The target is a DprA winged helix domain-containing protein from Arsenicicoccus.

Target sequence: MTASQPASWLGRDLPVLRAVEQLDLTEESTHDLTRVVERCGLPPADVSEALEVLQTLSALRLEQVGGQAPRVGRVTAIGSAMLAIQAESDLAS

Starting nanobody, numbered sequentially along the chain: QVQLVETGGGLVQPGGSLRLSCTASGFTDDFYLSNWVRQAPGKGLEWLSGITGNSGRTYYVDSVKGRFTISRDNAKNTLYLQMNSLQPDDTAVYFCARLTFSRSNPNSPRQYWGQGTQVTVSS

A model of the two together, with the target as the first chain:
């Protein structure tokens, strides 16, 4: 038996995951961090924290390329499953 | 009190098959993702496959598609992973995990883990 995640899902982590899913539709590879920040409209520090949680959950990966800020990987199969579960939960309420 | 218990691990030769089981108890949430995750010696956790609790939709990482099959038996509260064509690099501790989504506490999805079962693929 293990512990739950911090209470940041609805207001921070989920919006960031949805933003990356949207970018996946229009970009062929990984994404600039600034594009994710622009798409979700959250403070950059909140986006960075959300991305760390999402990587820990395996919903996406962060990729270090050539230096400074990491690039944001595409939504994984588990990220897609999490989005589907959330949509099912929303419809049932 | 919630619990996940894995069984079915063991030693198998390359090319062989194993079926892992995970029995769940104490869970009441209708919306959840049941997962198989593994950890090879000296490496991080690798998510392999998931199945949704309500709709039964299945998800796999590309590296196991066609070789591994996730399924469930709701009457027995049991999740399965059928693993075929096993190779030495499939050697790992395999964990059952469940991510639950509570409508009464939607801001805090909860992750639960079993204790793991060892799978060793060696000639």
């Amino acid at each position: 038996m293990t512990a739950s995640q911090p209470a940041s899902w609805l207001g921070r982590d989920l919006p960031v995951l949805r933003a990356v899913e949207q970018l996946d539709l229009t970009e062929e590879s990984t994404h600039d961090l600034t594009r994710v920040v622009e798409r979700c409209g959250l403070p950059p520090a909140d986006v960075s924290e959300a991305l760390e949680v999402l990587q820990t959950l395996s919903a996406l990966r962060l990729e270090q390329v050539g230096g400074q800020a990491p690039r944001v990987g595409r939504v994984t199969a588990i990220g897609s499953a999490m989005l589907a579960i959330q949509a099912e939960s929303d419809l049932a309420s | 009190q919630v619990q996940l218990v894995e069984t079915g691990g063991g030693l198998v030769q390359p090319g062989g098959s194993l079926r892992l089981s995970c029995t769940a108890s104490g869970f009441t949430d209708d919306f959840y993702l049941s997962n198989w995750v593994r950890q090879a010696p000296g490496k991080g956790l690798e998510w392999l496959s998931g199945i949704t609790g309500n709709s039964g939709r299945t998800y796999y990482v590309d590296s196991v598609k066609g070789r591994f099959t996730i399924s469930r038996d709701n009457a027995k509260n049991t999740l399965y992973l059928q693993m075929n064509s096993l190779q030495p690099d499939d050697t790992a501790v395999y964990f059952c995990a469940r991510l639950t989504f509570s409508r009464s506490n939607p801001n805090s999805p909860r992750q639960y883990w079993g204790q793991g079962t060892q799978v060793t693929v060696s000639s």

All structures and binding effects here are computed, so experiments could tell a different story.

Q: The binder's S55, in CDR2, forms a hydrogen bond with target E88. What does S55K do?

A: Predicted binding is about the same, and the starting design remains the current lead. Lysine rests against E88 without the hydrogen bond. Any attraction between the opposite charges may simply offset the loss of that bond.

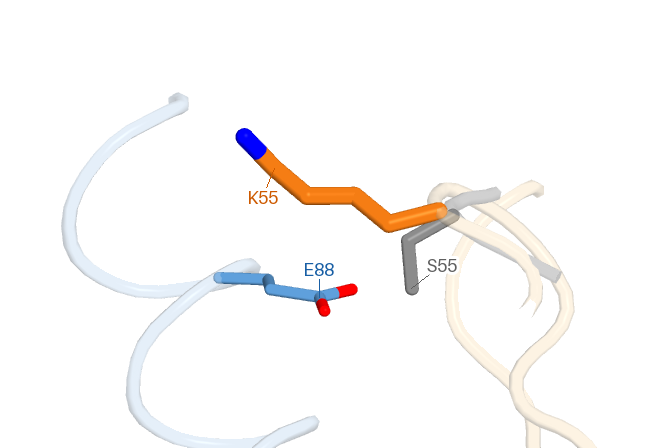
S55K beside target E88, with the old side chain in gray, the new one in orange and the target in blue. Each close-up shows one of several predicted models, with close polar atoms joined by dashes; a bond that most other predictions lack is treated as absent in the text.

Q: In the binder's CDR3, Q111 brushes target T2 and A3. How does Q111E fare?

A: It is expected to reduce affinity. The variant cannot be placed reliably on the target, so its contacts are unknown. Glutamate has nearly the shape of glutamine, which suggests that the added charge or the lost hydrogen-bond donor matters.

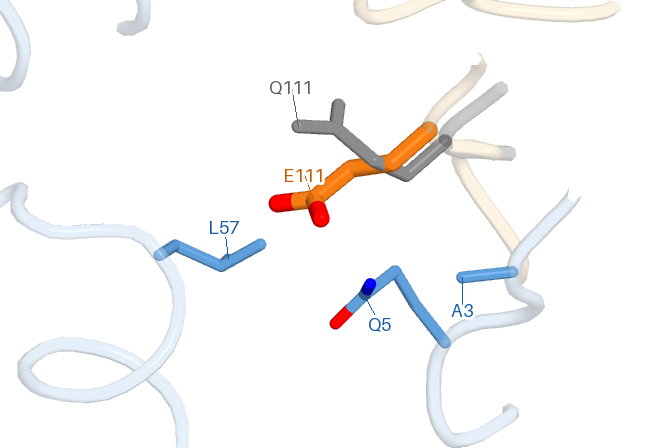
Q111E with target A3, Q5 and L57.

Q: What if the same glutamine, lightly touching target T2 and A3, becomes hydrophobic through Q111L?

A: This step also comes out behind in the prediction, again with an uncertain binding arrangement. Since both an acid and a hydrocarbon fall short, the neutral, polar amide may suit this position best of the three. Q111 stays.

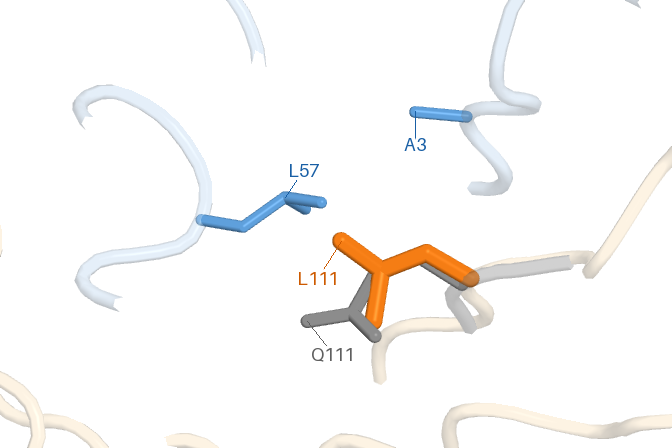
Q111L with target A3 and L57.

Q: The binder's N107, in CDR3, lies against target A7 and L10 and hydrogen-bonds to their backbone, while its own backbone bonds with that of target S8 and W9. What follows from N107G?

A: Predicted binding is far weaker, and no dependable complex emerges. Glycine removes the side chain and frees the backbone, so it probably costs both the amide's hydrogen bonds and the loop shape that supports them.

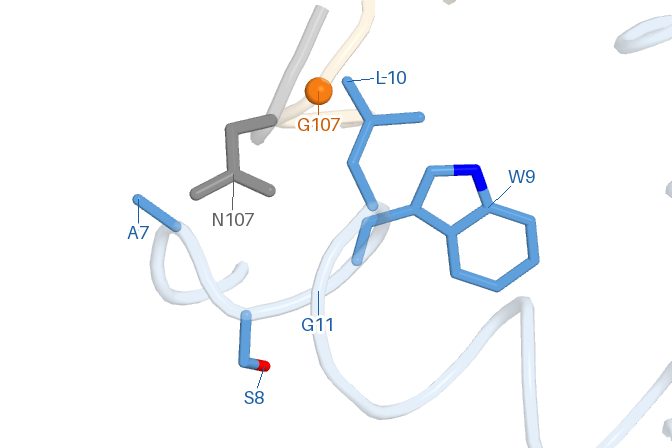
N107G with target A7, S8, W9, L10 and G11.

Q: N54, in the binder's CDR2, only grazes target E88. What is the effect of N54R?

A: The mutation is predicted to boost binding, and this variant becomes the current lead. Arginine makes light contact with target E88 and A92. A positive charge near the glutamate is a plausible benefit, although no firm salt bridge appears.

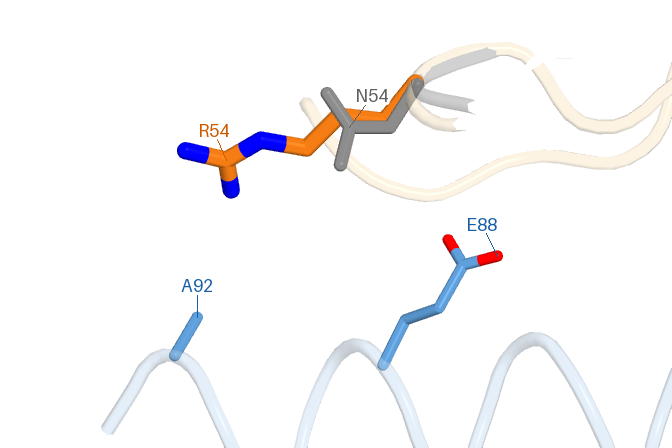
N54R with target E88 and A92.

Q: With R54 in place, how does Y32I change things at a binder CDR1 position that just reaches target I85?

A: It is expected to reduce affinity sharply. Isoleucine keeps the faint contact with I85, but the binder's F101 loses its packing against target M82. The tyrosine may help position CDR3, which would make it important despite how little target it touches.

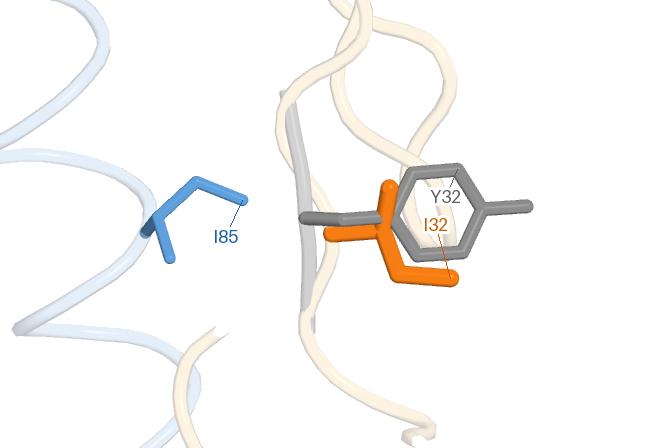
Y32I with target I85.

Q: The binder's R110, in CDR3, has a glancing contact with target T2. Does R110S make a difference?

A: The prediction is essentially unchanged, and the current lead keeps arginine. Serine skims target A3 and S4 instead. Neither side chain engages the target firmly, so length and charge seem to count for little here.

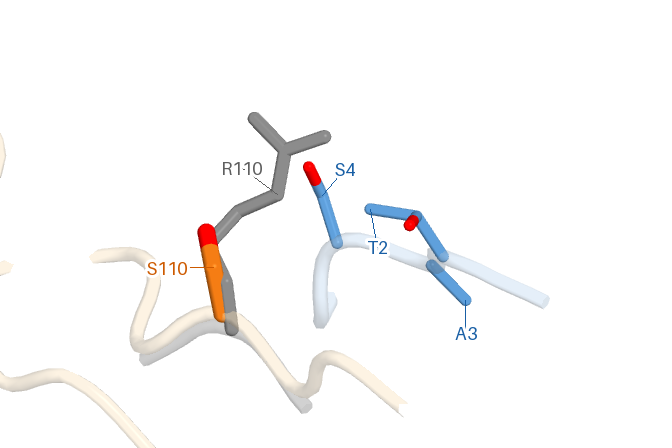
R110S with target T2, A3 and S4.

Q: F101, in the binder's CDR3, nestles against target W9, M82 and I85. What happens when F101Y adds a hydroxyl?

A: The variant comes out far behind in the prediction. Tyrosine still meets W9 and I85 but loses M82. A hydroxyl is costly to bury without a hydrogen-bond partner, and it may shift the ring within this hydrophobic patch.

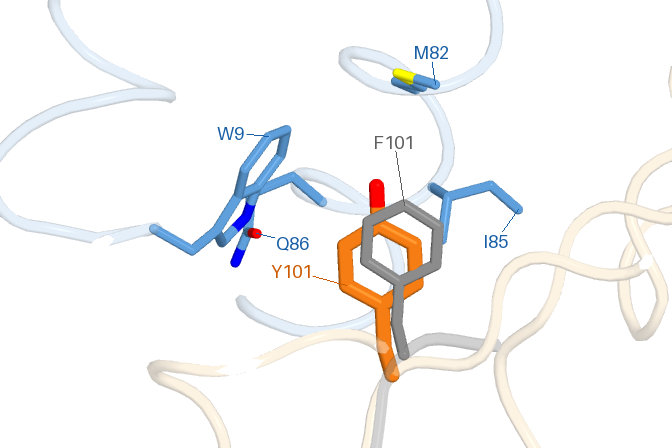
F101Y with target W9, M82, I85 and Q86.

Q: And F101W, which offers a larger ring in place of the one touching target W9, M82 and I85?

A: Predicted binding is weaker than for the current lead, though the drop is smaller than with tyrosine. Tryptophan likewise keeps W9 and I85 and gives up M82. Aromatic character alone seems insufficient, with phenylalanine's shape and lack of polar atoms apparently fitting the patch better.

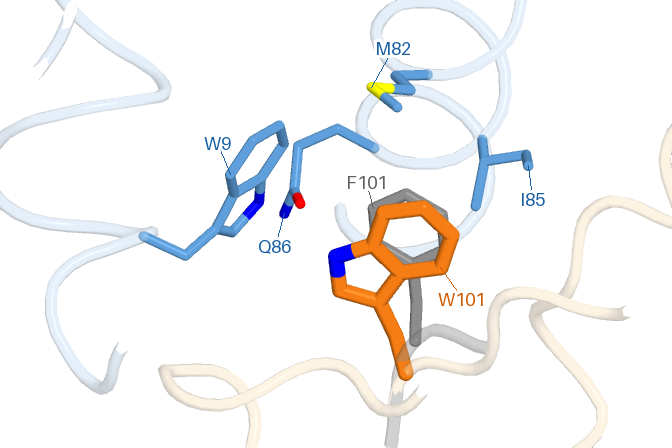
F101W with target W9, M82, I85 and Q86.

Q: The binder's Y59, in CDR2, leans on target S80 and A81. Where does Y59I leave the design?

A: It comes out roughly level in the prediction, so Y59 stays. Isoleucine contacts target A77 instead. Elsewhere, binder R103 gains packing against target A92, while binder L33 loses it against target I85. These exchanges may roughly cancel.

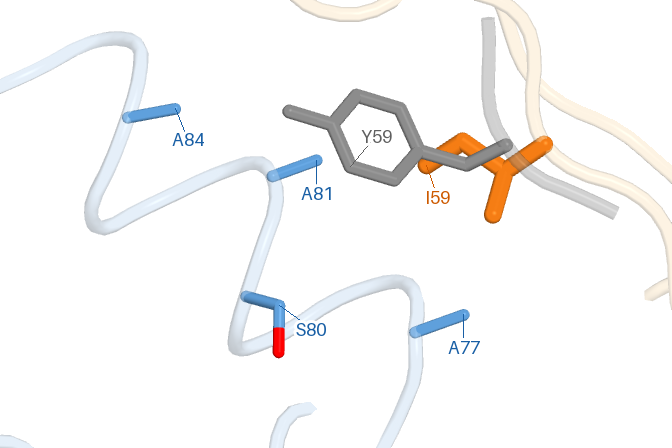
Y59I with target A77, S80, A81 and A84.

Q: In the binder's CDR1, F31 lies across target E88, S89 and A92. What comes of F31I?

A: This step is predicted to diminish binding greatly, and it yields no trustworthy placement on the target. Isoleucine is still hydrophobic, but its branched side chain probably cannot cover this stretch of helix as a broad, flat ring does.

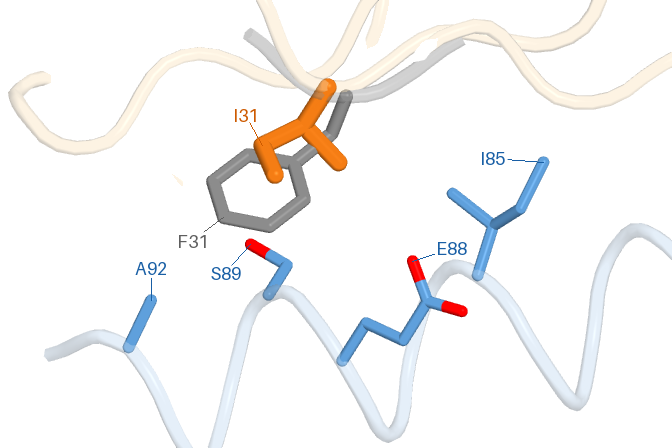
F31I with target I85, E88, S89 and A92.

Q: How about F31V, replacing that ring on target E88, S89 and A92 with valine?

A: Here too, predicted binding is much weaker. Valine only brushes target I85 and S89, and binder F101 loses its hold on target M82. Together, the two mutations suggest that the ring's reach and area matter, perhaps also for seating the neighboring loop.

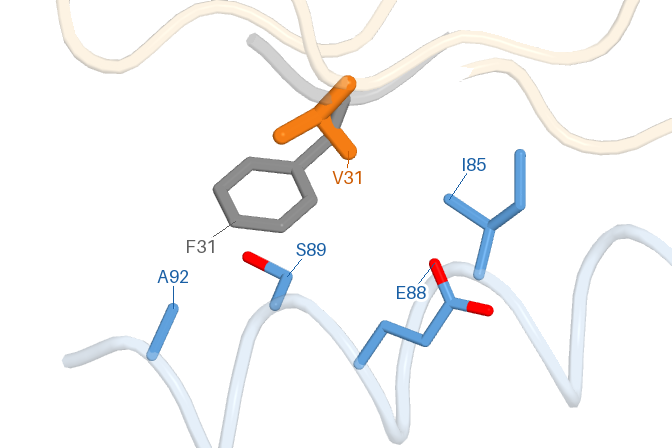
F31V with target I85, E88, S89 and A92.

Q: The binder's N35, in CDR1, has no consistent contact with the target. What does N35F bring?

A: Expected affinity hardly moves, and the mutation is not carried forward. Phenylalanine finds no steady contact either. Extra hydrophobic surface presumably offers little when it does not meet the target.

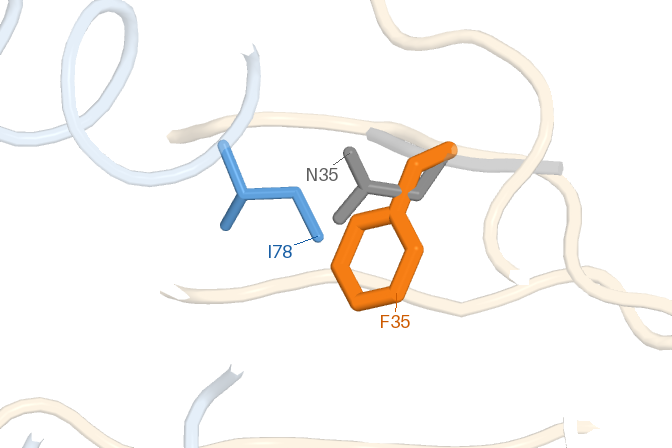
N35F with target I78.

Q: S108, in the binder's CDR3, sits loosely against target Q5, P6 and A7. How does S108Y compare with the current lead?

A: It comes out behind in the prediction. Tyrosine grazes target W9, while the adjacent binder residue N107 loses its backbone hydrogen bond with W9 and its packing against target L10. The bulky ring likely displaces the loop without gaining enough in return.

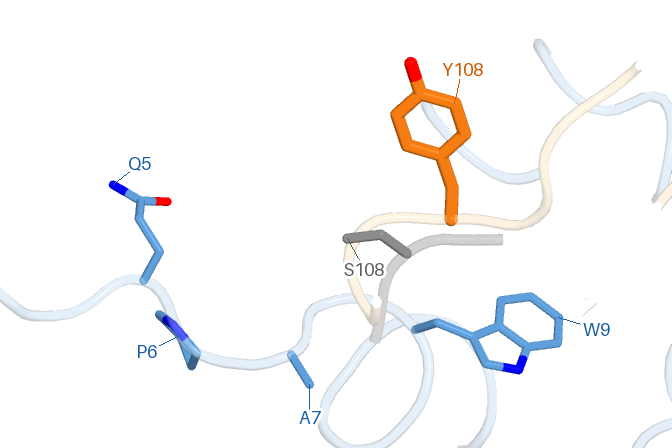
S108Y with target Q5, P6, A7 and W9.

Q: The binder's T52, in CDR2, presses against target I85. What is the result of T52K?

A: A large loss of affinity is expected. The modelled complex is too uncertain to show new contacts. Threonine is compact and can present a methyl group to isoleucine, whereas a long, charged lysine probably crowds the site or buries its charge.

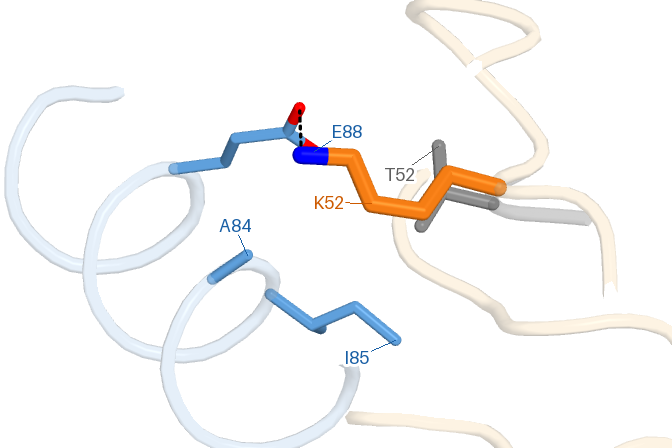
T52K with target A84, I85 and E88.

Q: What if the binder's F101, with its contacts to target W9, M82 and I85, turns polar through F101Q?

A: Predicted binding is far weaker, with no reliable bound arrangement. Glutamine lacks the ring and would bring an amide into nonpolar surroundings. Alongside tyrosine and tryptophan, it suggests a site that is selective for both shape and hydrophobicity.

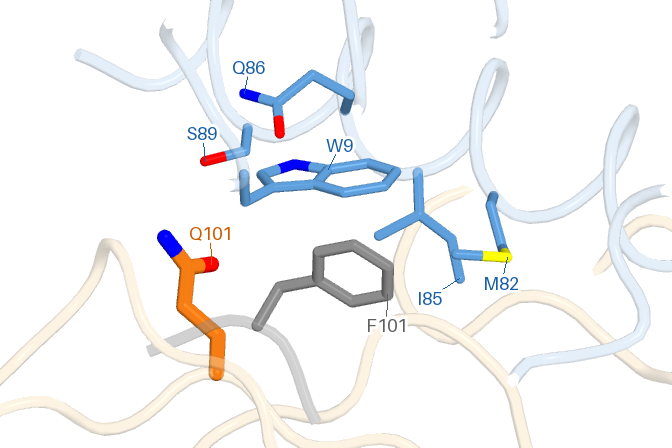
F101Q, overlaid on the earlier design's pose, with target W9, M82, I85, Q86 and S89.

Q: Y112, in the binder's CDR3, rests on target T2. What happens when Y112F removes its hydroxyl?

A: The mutation is expected to enhance affinity, and it joins N54R in the current lead. Phenylalanine touches target M1 and T2 only lightly, so the contacts do not explain the gain.

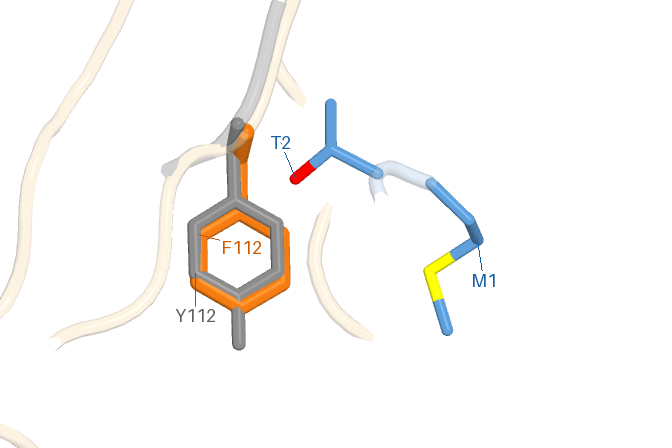
Y112F with target M1 and T2.

Q: The binder's P106, in CDR3, sits against target L10. How does the design respond to P106G?

A: Predicted binding is stronger, and the variant becomes the current lead. Glycine only skims target W9 and L10, but binder N107 changes partners. It gives up packing against target A7 and its backbone bonds with target S8 and W9. It now hydrogen-bonds to target Q86 and S89 and lies against Q86. Replacing rigid proline with flexible glycine plausibly lets the loop turn the asparagine toward the helix.

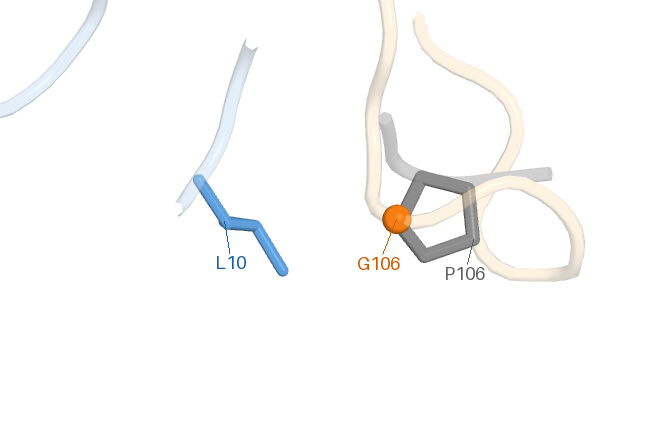
P106G with target L10.

The best design overall carries N54R, P106G and Y112F. It comes out far ahead of the start in the prediction, and its interface is modelled with confidence.

Final sequence: QVQLVETGGGLVQPGGSLRLSCTASGFTDDFYLSNWVRQAPGKGLEWLSGITGRSGRTYYVDSVKGRFTISRDNAKNTLYLQMNSLQPDDTAVYFCARLTFSRSNGNSPRQFWGQGTQVTVSS

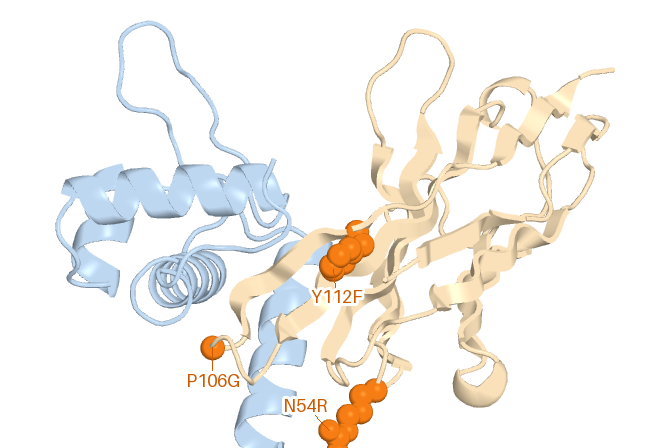
The whole final complex, with the target in pale blue, the binder in pale orange and the side chains that differ from the start as orange spheres.

For this target, the predictions favor a binder that covers the helical surface from A77 to S89 together with the loop residue W9. At the hydrophobic center, binder F101 meets target W9, M82 and I85, and phenylalanine is preferred to tyrosine, tryptophan or glutamine. Binder F31 supplies a broad ring over target E88 and S89, and a compact T52 fits against target I85. The binder's L33, W47, L99 and P109 add nonpolar contacts, though no step tests them. Its Y59 covers target A77, S80 and A81, and isoleucine there does about as well.

Around that center, the predictions favor asparagine at binder position 107, with glycine before it and hydrogen bonds to target Q86 and S89. They also favor binder R54 near target E88, and F112, Y32 and Q111 despite their sparse contacts. The mutations tried at binder positions 35, 55 and 110 make little predicted difference. The changes to avoid in the binder are polar or larger groups at 101, branched aliphatic side chains in place of the rings at 31 and 32, lysine at 52, glycine at 107, a bulky ring at 108, and glutamate or leucine at 111.